The target is an HTH araC/xylS-type domain-containing protein from Hyphomicrobiales.

Target sequence: MGANERRVERLAGLIHQHFRTRQPAGFYARQLGISPTHLNRIVREVTGFSTHELIARKRVEEAKRALVFTTATVQEIGFGLGFADPAYFSRFFLQRTGMTPRAYRSAETAKLAQFAPNG

Starting binder sequence: MPLTPEEKEYRERKKELKKLKKEIEKVIKKFPPKVQEYIKEWMKGGSGTPEEAEEFIEFLKAAKKKLKRLAQ

A model of the two together, with the target as the first chain:
Amino acid sequence: MGANERRVERLAGLIHQHFRTRQPAGFYARQLGISPTHLNRIVREVTGFSTHELIARKRVEEAKRALVFTTATVQEIGFGLGFADPAYFSRFFLQRTGMTPRAYRSAETAKLAQFAPNG
Amino acid sequence: MPLTPEEKEYRERKKELKKLKKEIEKVIKKFPPKVQEYIKEWMKGGSGTPEEAEEFIEFLKAAKKKLKRLAQ
């Protein structure tokens, strides 16, 4: 059990707690009591990604889940994930997934309907 | 070497995560088999901490409601 693995697990918890606010990587470094440069190094060592990339991945995961399993509007989802501008959220999601939020919701909902015609 | 307080906390959180993942499997079994396969792909991306796993359980409850509406 490596100390850096424990720090990354703590970081994952902090990201979960704060990802909806627009916290820079330096915020997370301060919470862990280390420099931003040191945090980025250990995160890359353990995960292969930067702290910024981990946060972005968390936002994409949560966006997908909200789109498929809730009735929240695209605007509401974007605001709930910490985007101040719905158009920017939509561009972020398109860049990350290859689909607009609306198209993603429609495609995945159709898959679910196909799987559950009689339960 | 005895475990530090930090190492003990980490181990306890891993135990809690394992327990929550078992609970997630129980909830998933309440869905149709093809939907179970679909939902399991979601687990691969989003339940790496106890907090995420707890949130996923609540999310599955919302998903059951959506599937019921789609079946109407």

Every structure and outcome here reflects a computed prediction of the interface, and none was measured in a laboratory.

## Candidate 1

The binder's glutamate 55 went to methionine and phenylalanine 59 to leucine. On the target, Glu55 had hydrogen-bonded to His16 and paired with Arg20, close to the like-charged Glu62, while Phe59 lay against Arg65. Computed binding held steady, and the starting design remained the incumbent. Both replacements kept their packing partners, and relief from repulsion may have offset the lost polar bonds.

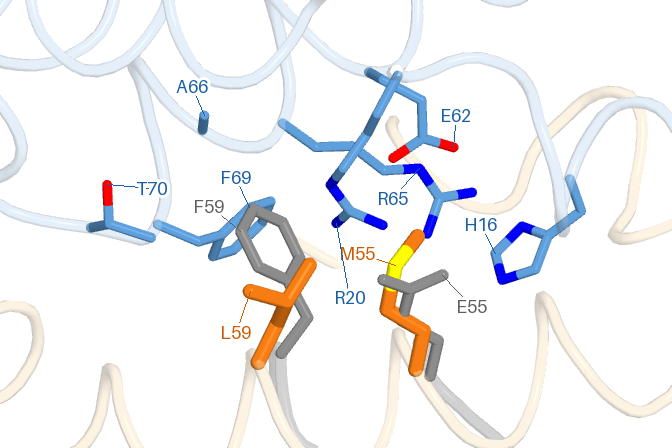
Glutamate 55 to methionine and phenylalanine 59 to leucine near target His16, Arg20 and Arg65, with old side chains gray, new ones orange and target residues blue. Here and below, any dashes link polar atoms that lie close in one sampled model; some don't hold up in repeat predictions, and the text doesn't count them.

## Candidate 2

Glycine 46, a binder loop residue that grazed the target's Glu61, became glutamate. Predicted affinity was essentially unchanged, so the mutation was left behind. Glu46 formed a salt bridge with target Arg65, but such a pair may barely repay the cost of shedding water and ordering a loop.

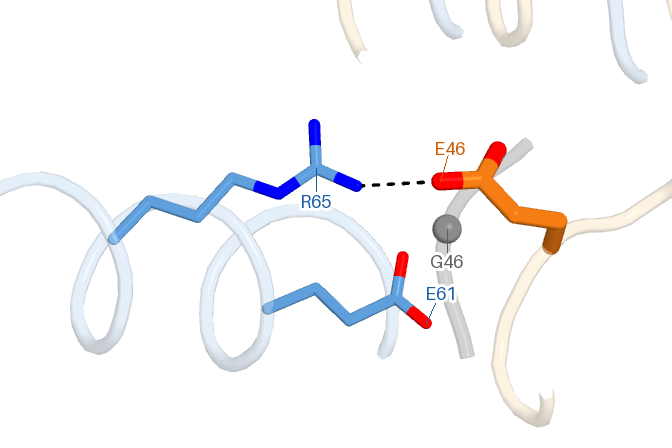
Glycine 46 to glutamate, with target Glu61 and Arg65.

## Candidate 3

In the binder's first helix, arginine 11, which had no steady target contact, was mutated to glycine. Computed binding stayed level and the incumbent stood. Gly11 made no lasting contact either, suggesting that this position contributed little to recognition.

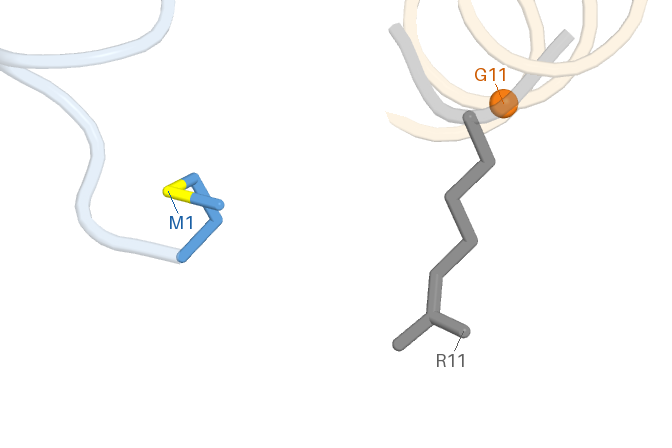
Arginine 11 to glycine, with target Met1.

## Candidate 4

Alanine 63, in the binder's third helix, rested against the target's Phe69 and was changed to phenylalanine. Predicted affinity rose sharply, making this the incumbent. Phe63 packed against both Phe69 and Leu112 of the target, and its backbone hydrogen-bonded to that of Phe69. The ring probably filled hydrophobic space that a methyl group had left empty.

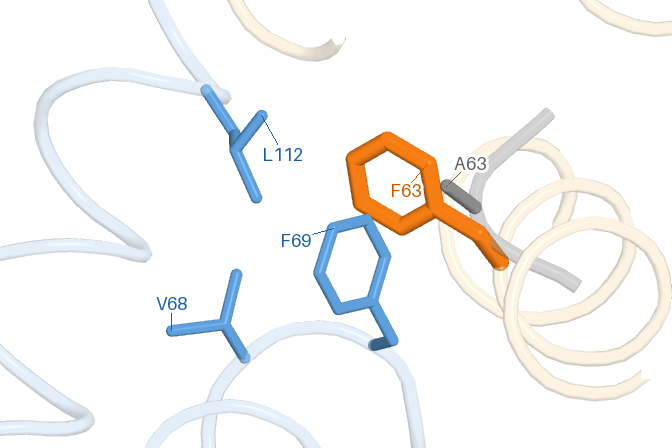
Alanine 63 to phenylalanine, with target Val68, Phe69 and Leu112.

## Candidate 5

Next came glutamate 55 to tyrosine, replacing the binder residue that lay on target His16 and paired with Arg20. Computed binding went down steeply, and the mutation was dropped. Tyr55 hydrogen-bonded to Arg20 and pressed against His16 and Glu62. Despite these contacts, a rigid ring may have been too bulky for this polar spot.

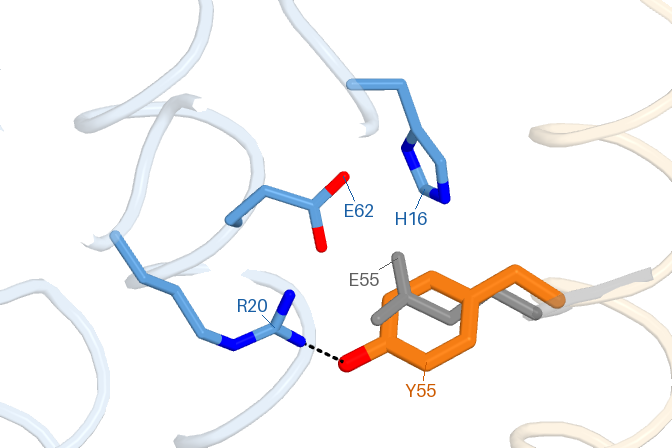
Glutamate 55 to tyrosine, with target His16, Arg20 and Glu62.

## Candidate 6

The binder's phenylalanine 63, seated against target Phe69 and Leu112, was enlarged to tryptophan. The mutation was expected to reduce affinity greatly, so phenylalanine stayed. Trp63 reached the same partners but lost the backbone hydrogen bond to Phe69, as though the larger ring held the two chains apart.

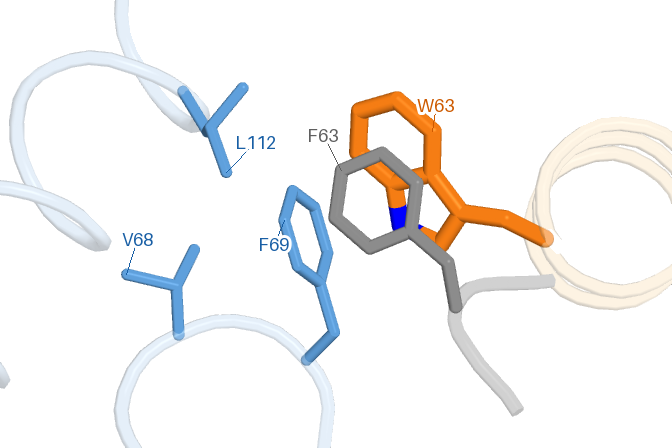
Phenylalanine 63 to tryptophan, with target Val68, Phe69 and Leu112.

## Candidate 7

Binder glutamate 52, which touched the target's His16 and formed a salt bridge with Lys58, became methionine. Predicted affinity fell far below the incumbent's. Met52 still met His16 but offered Lys58 no charge, and salt bridges from the binder's first helix to target Arg6 and Arg10 also disappeared. The acid may have helped position the whole binder.

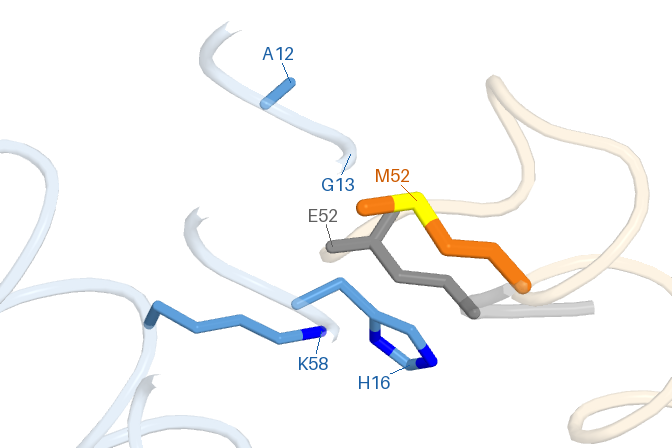
Glutamate 52 to methionine, with target His16 and Lys58.

## Candidate 8

Tyrosine 10 of the binder, lying across the target's Arg6 and Glu9, was mutated to aspartate. Computed binding went down, and the incumbent was kept. Asp10 reached only Arg6, and the binder's Glu7 lost its salt bridge to that arginine. A short acid probably could not replace the ring's broad surface.

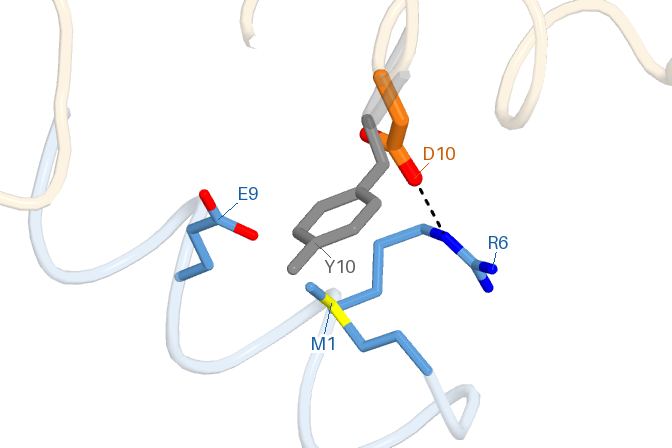
Tyrosine 10 to aspartate, with target Met1, Arg6 and Glu9.

## Candidate 9

This candidate combined glutamate 7 to tyrosine with lysine 34 to phenylalanine. The binder's Glu7 had paired with target Arg6, and its Lys34 had leaned on target Phe115. Predicted affinity fell markedly, and neither mutation was retained. Each ring packed against its predecessor's partner, but the Arg6 salt bridge was gone, as was that between binder Glu55 and target Arg20. Either mutation could have been responsible.

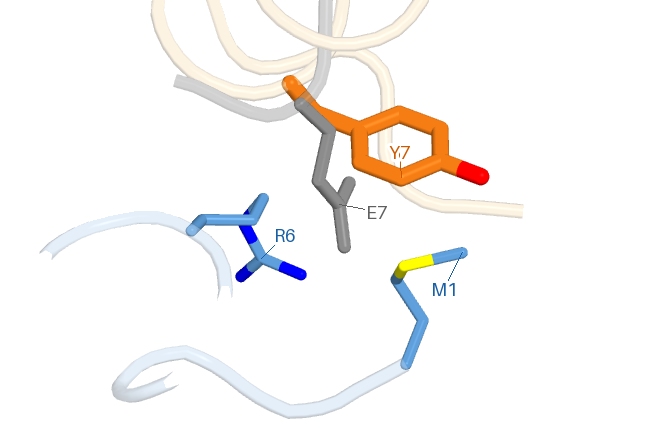
Glutamate 7 to tyrosine, with target Met1 and Arg6.

## Candidate 10

Phenylalanine 59 to leucine was now tried alone. In the incumbent, this binder ring covered the target's Arg65, Ala66, Phe69 and Thr70. There was no appreciable shift in computed binding, and Phe59 remained. Leu59 kept Arg65 and Phe69, which were apparently the more useful packing partners.

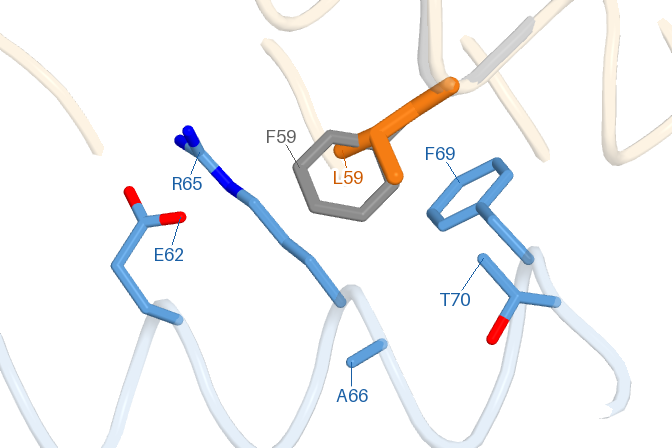
Phenylalanine 59 to leucine, with target Arg65, Ala66, Phe69 and Thr70.

## Candidate 11

In the binder's second helix, tyrosine 38 became lysine. The tyrosine had nestled against target Val68, Leu112 and Phe115 while hydrogen-bonding to Glu108. Predicted affinity fell drastically, leaving the incumbent in place. The binder could no longer be placed with confidence, so its new contacts were unknown. Presumably a flexible, charged chain was a poor cover for this largely hydrophobic patch.

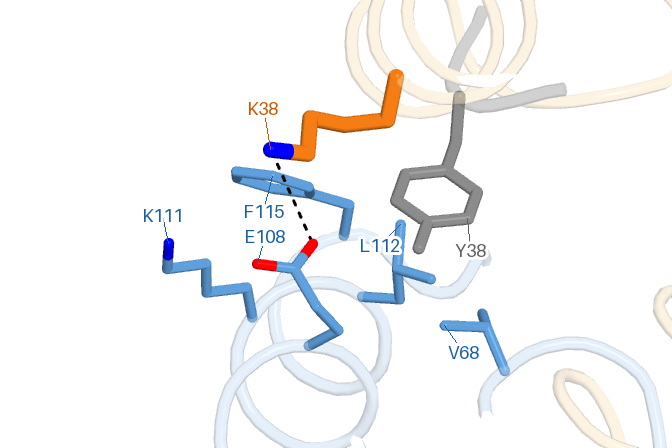
Tyrosine 38 to lysine, with target Val68, Glu108, Leu112 and Phe115.

## Candidate 12

The binder's tyrosine 10 went to lysine and glutamate 55 to histidine. On the target, the former had touched Arg6 and Glu9, the latter His16 and Arg20. Together they were expected to reduce affinity, and both were discarded. Lys10 found no stable partner, while His55 kept only His16. The decline resembled that with Asp10, though the two mutations' shares could not be separated.

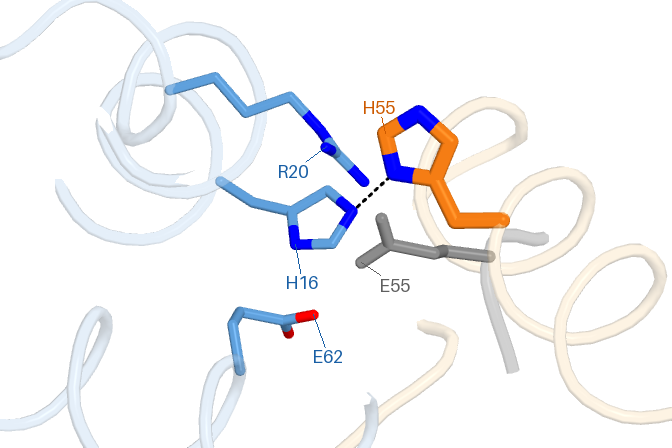
Glutamate 55 to histidine, with target His16, Arg20 and Glu62.

## Candidate 13

Glutamate 6 to leucine was paired with leucine 60 to alanine. These binder residues had only brushed the target's Arg6 and Phe69, respectively. Computed binding went down a long way, and the incumbent survived. Leu6 packed against target Arg10, Ala60 had no steady contact, and binder Glu52 lost its salt bridge to target Lys58. Trimming Leu60 may have loosened the binder's own core, but neither mutation was tested alone.

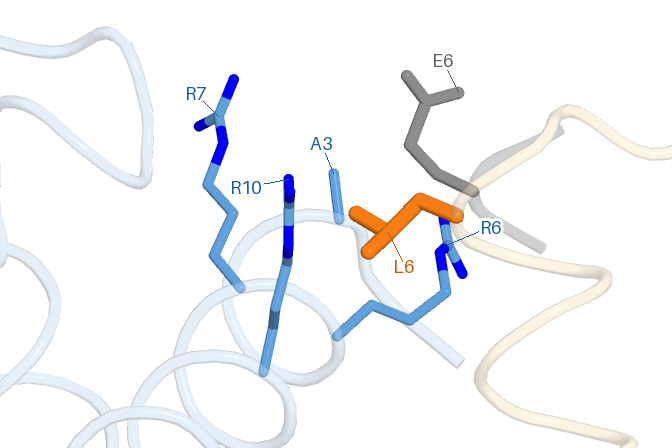
Glutamate 6 to leucine, with target Arg6 and Arg10.

## Candidate 14

Here the binder's glutamate 9, salt-bridged to target Arg10, became lysine, and leucine 60, at the edge of target Phe69, became isoleucine. Predicted affinity fell and the pair was set aside. Neither new residue held a contact with the target. Reversing the charge opposite an arginine was a plausible cause, although a β-branched isoleucine might also have disturbed the helix.

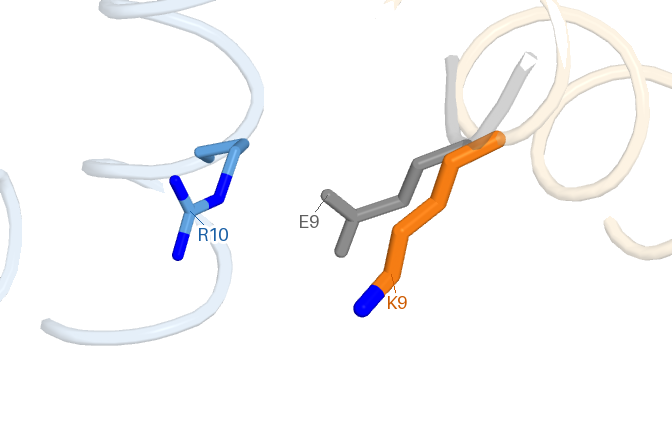
Glutamate 9 to lysine, with target Arg10.

## Candidate 15

Near the binder's C-terminus, leucine 70, which rested on target Thr109, was changed to lysine. This was expected to reduce affinity severely, so leucine was kept. Lys70 made no steady contact. Further along the helix, binder Phe56 lost touch with target Phe69 and binder Phe63 lost its backbone hydrogen bond, suggesting that the added charge had unseated the helix.

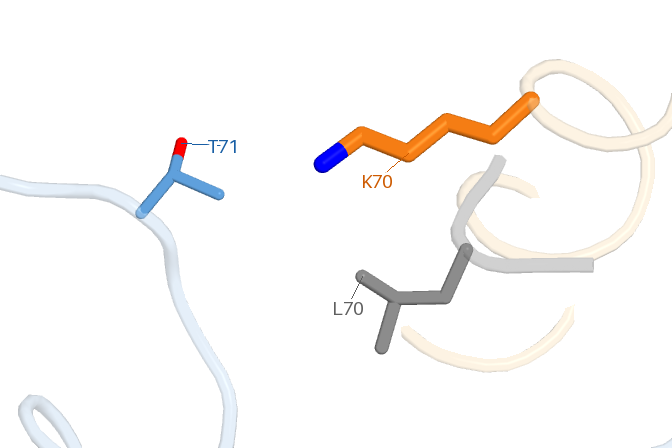
Leucine 70 to lysine, with target Thr71 and the old binder laid onto the new pose.

## Candidate 16

Binder glutamate 55, still beside the target's His16, Arg20 and Glu62, was shortened to serine. Computed binding went up, and this became the incumbent. Ser55 only skimmed His16 and Glu62, giving up the Arg20 salt bridge. Removing repulsion from Glu62 could not be the whole explanation, since methionine, tyrosine and histidine had also removed the acid, in candidates that gained nothing. Small size probably mattered too.

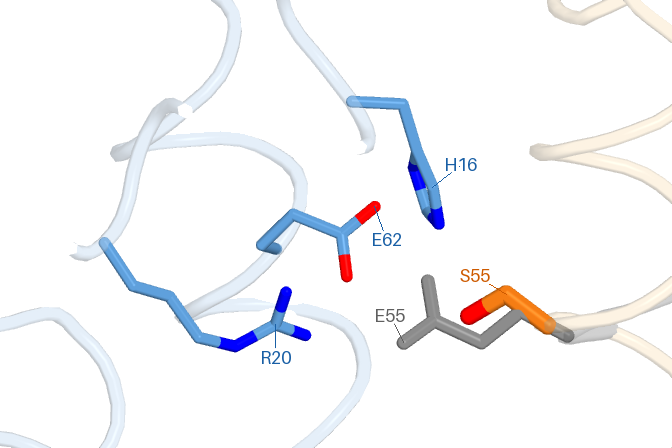
Glutamate 55 to serine, with target His16, Arg20 and Glu62.

## Candidate 17

The binder's serine 47 went to valine and phenylalanine 59 to tyrosine. Ser47, in a loop, had no regular target contact, whereas Phe59 lay over target Arg65, Ala66, Phe69 and Thr70. Predicted affinity rose, and both mutations entered the incumbent. Tyr59 preserved that packing and added a hydrogen bond to target Glu62. Binder Ser55 now hydrogen-bonded to target His16, and binder Glu51 paired with target Arg10. The new hydroxyl offered a likely explanation, but Val47, though making no steady contact, could have helped by shaping the loop.

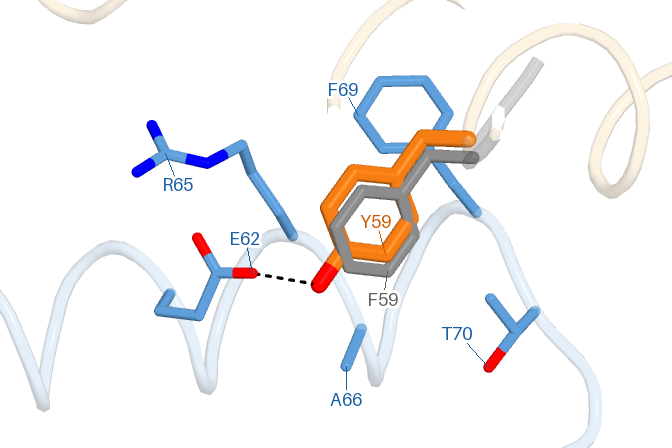
Phenylalanine 59 to tyrosine, with target Glu62, Arg65, Ala66, Phe69 and Thr70.

## Candidate 18

Phenylalanine 63, the binder's partner for target Phe69 and Leu112, was mutated to valine. Computed binding went down heavily, and the incumbent held. Val63 still touched Phe69 but lost Leu112 and the backbone hydrogen bond. With alanine and valine apparently too small and tryptophan too large, the site seemed to select for fit as well as hydrophobicity.

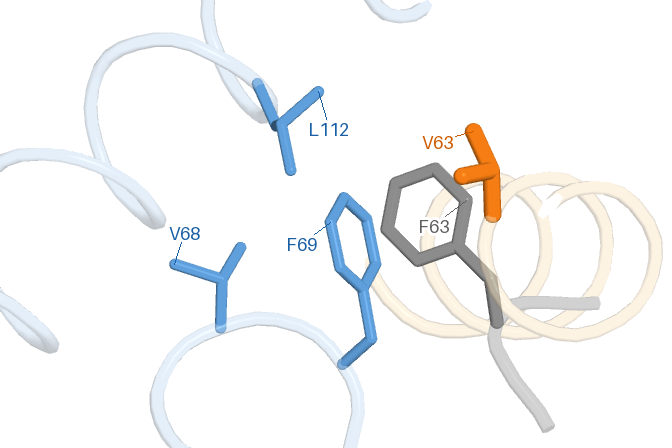
Phenylalanine 63 to valine, with target Val68, Phe69 and Leu112.

## The final design

Candidate 17 was the best overall, carrying serine 47 to valine, glutamate 55 to serine, phenylalanine 59 to tyrosine and alanine 63 to phenylalanine. Its interface was modelled with confidence, and its predicted affinity lay far above that of the starting design.

Final binder sequence: MPLTPEEKEYRERKKELKKLKKEIEKVIKKFPPKVQEYIKEWMKGGVGTPEEAESFIEYLKAFKKKLKRLAQ

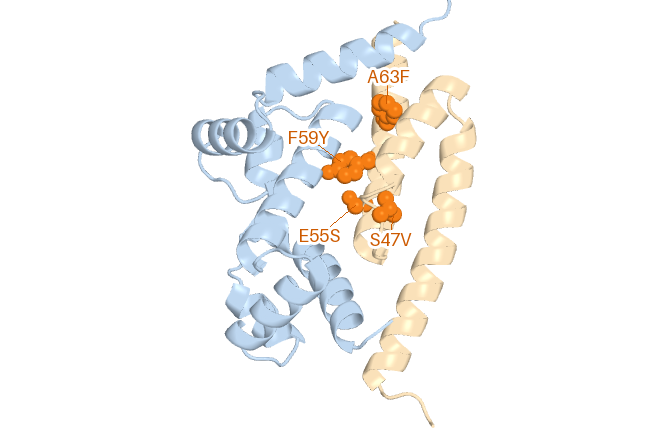
The final complex, with the target pale blue, the binder pale orange and side chains that differ from the start as orange spheres.

## What this target wants

The predictions favored aromatic cover for the target's hydrophobic patch at Val68, Phe69, Leu112 and Phe115. Binder position 63 did best with phenylalanine, and Tyr38 supplied both a ring and a hydrogen bond to target Glu108. Binder Trp42 and Phe56 also packed there, though neither was varied. Position 59 tolerated leucine, but the best design had tyrosine, which reached target Glu62.

On the polar side, the predictions favored a small serine at binder position 55 beside target His16, an acid at 52 facing target Lys58, and tyrosine at 10 across target Arg6 and Glu9. Paired mutations gave weaker support for keeping binder Glu7 and Glu9 opposite target Arg6 and Arg10, and for keeping binder Leu60.

The binder changes to avoid, by these predictions, were a bulky ring at 55, a larger or smaller residue at 63, loss of the acid at 52, and charged replacements for Tyr10, Tyr38 or Leu70, even though Leu70 made no steady target contact in the final model.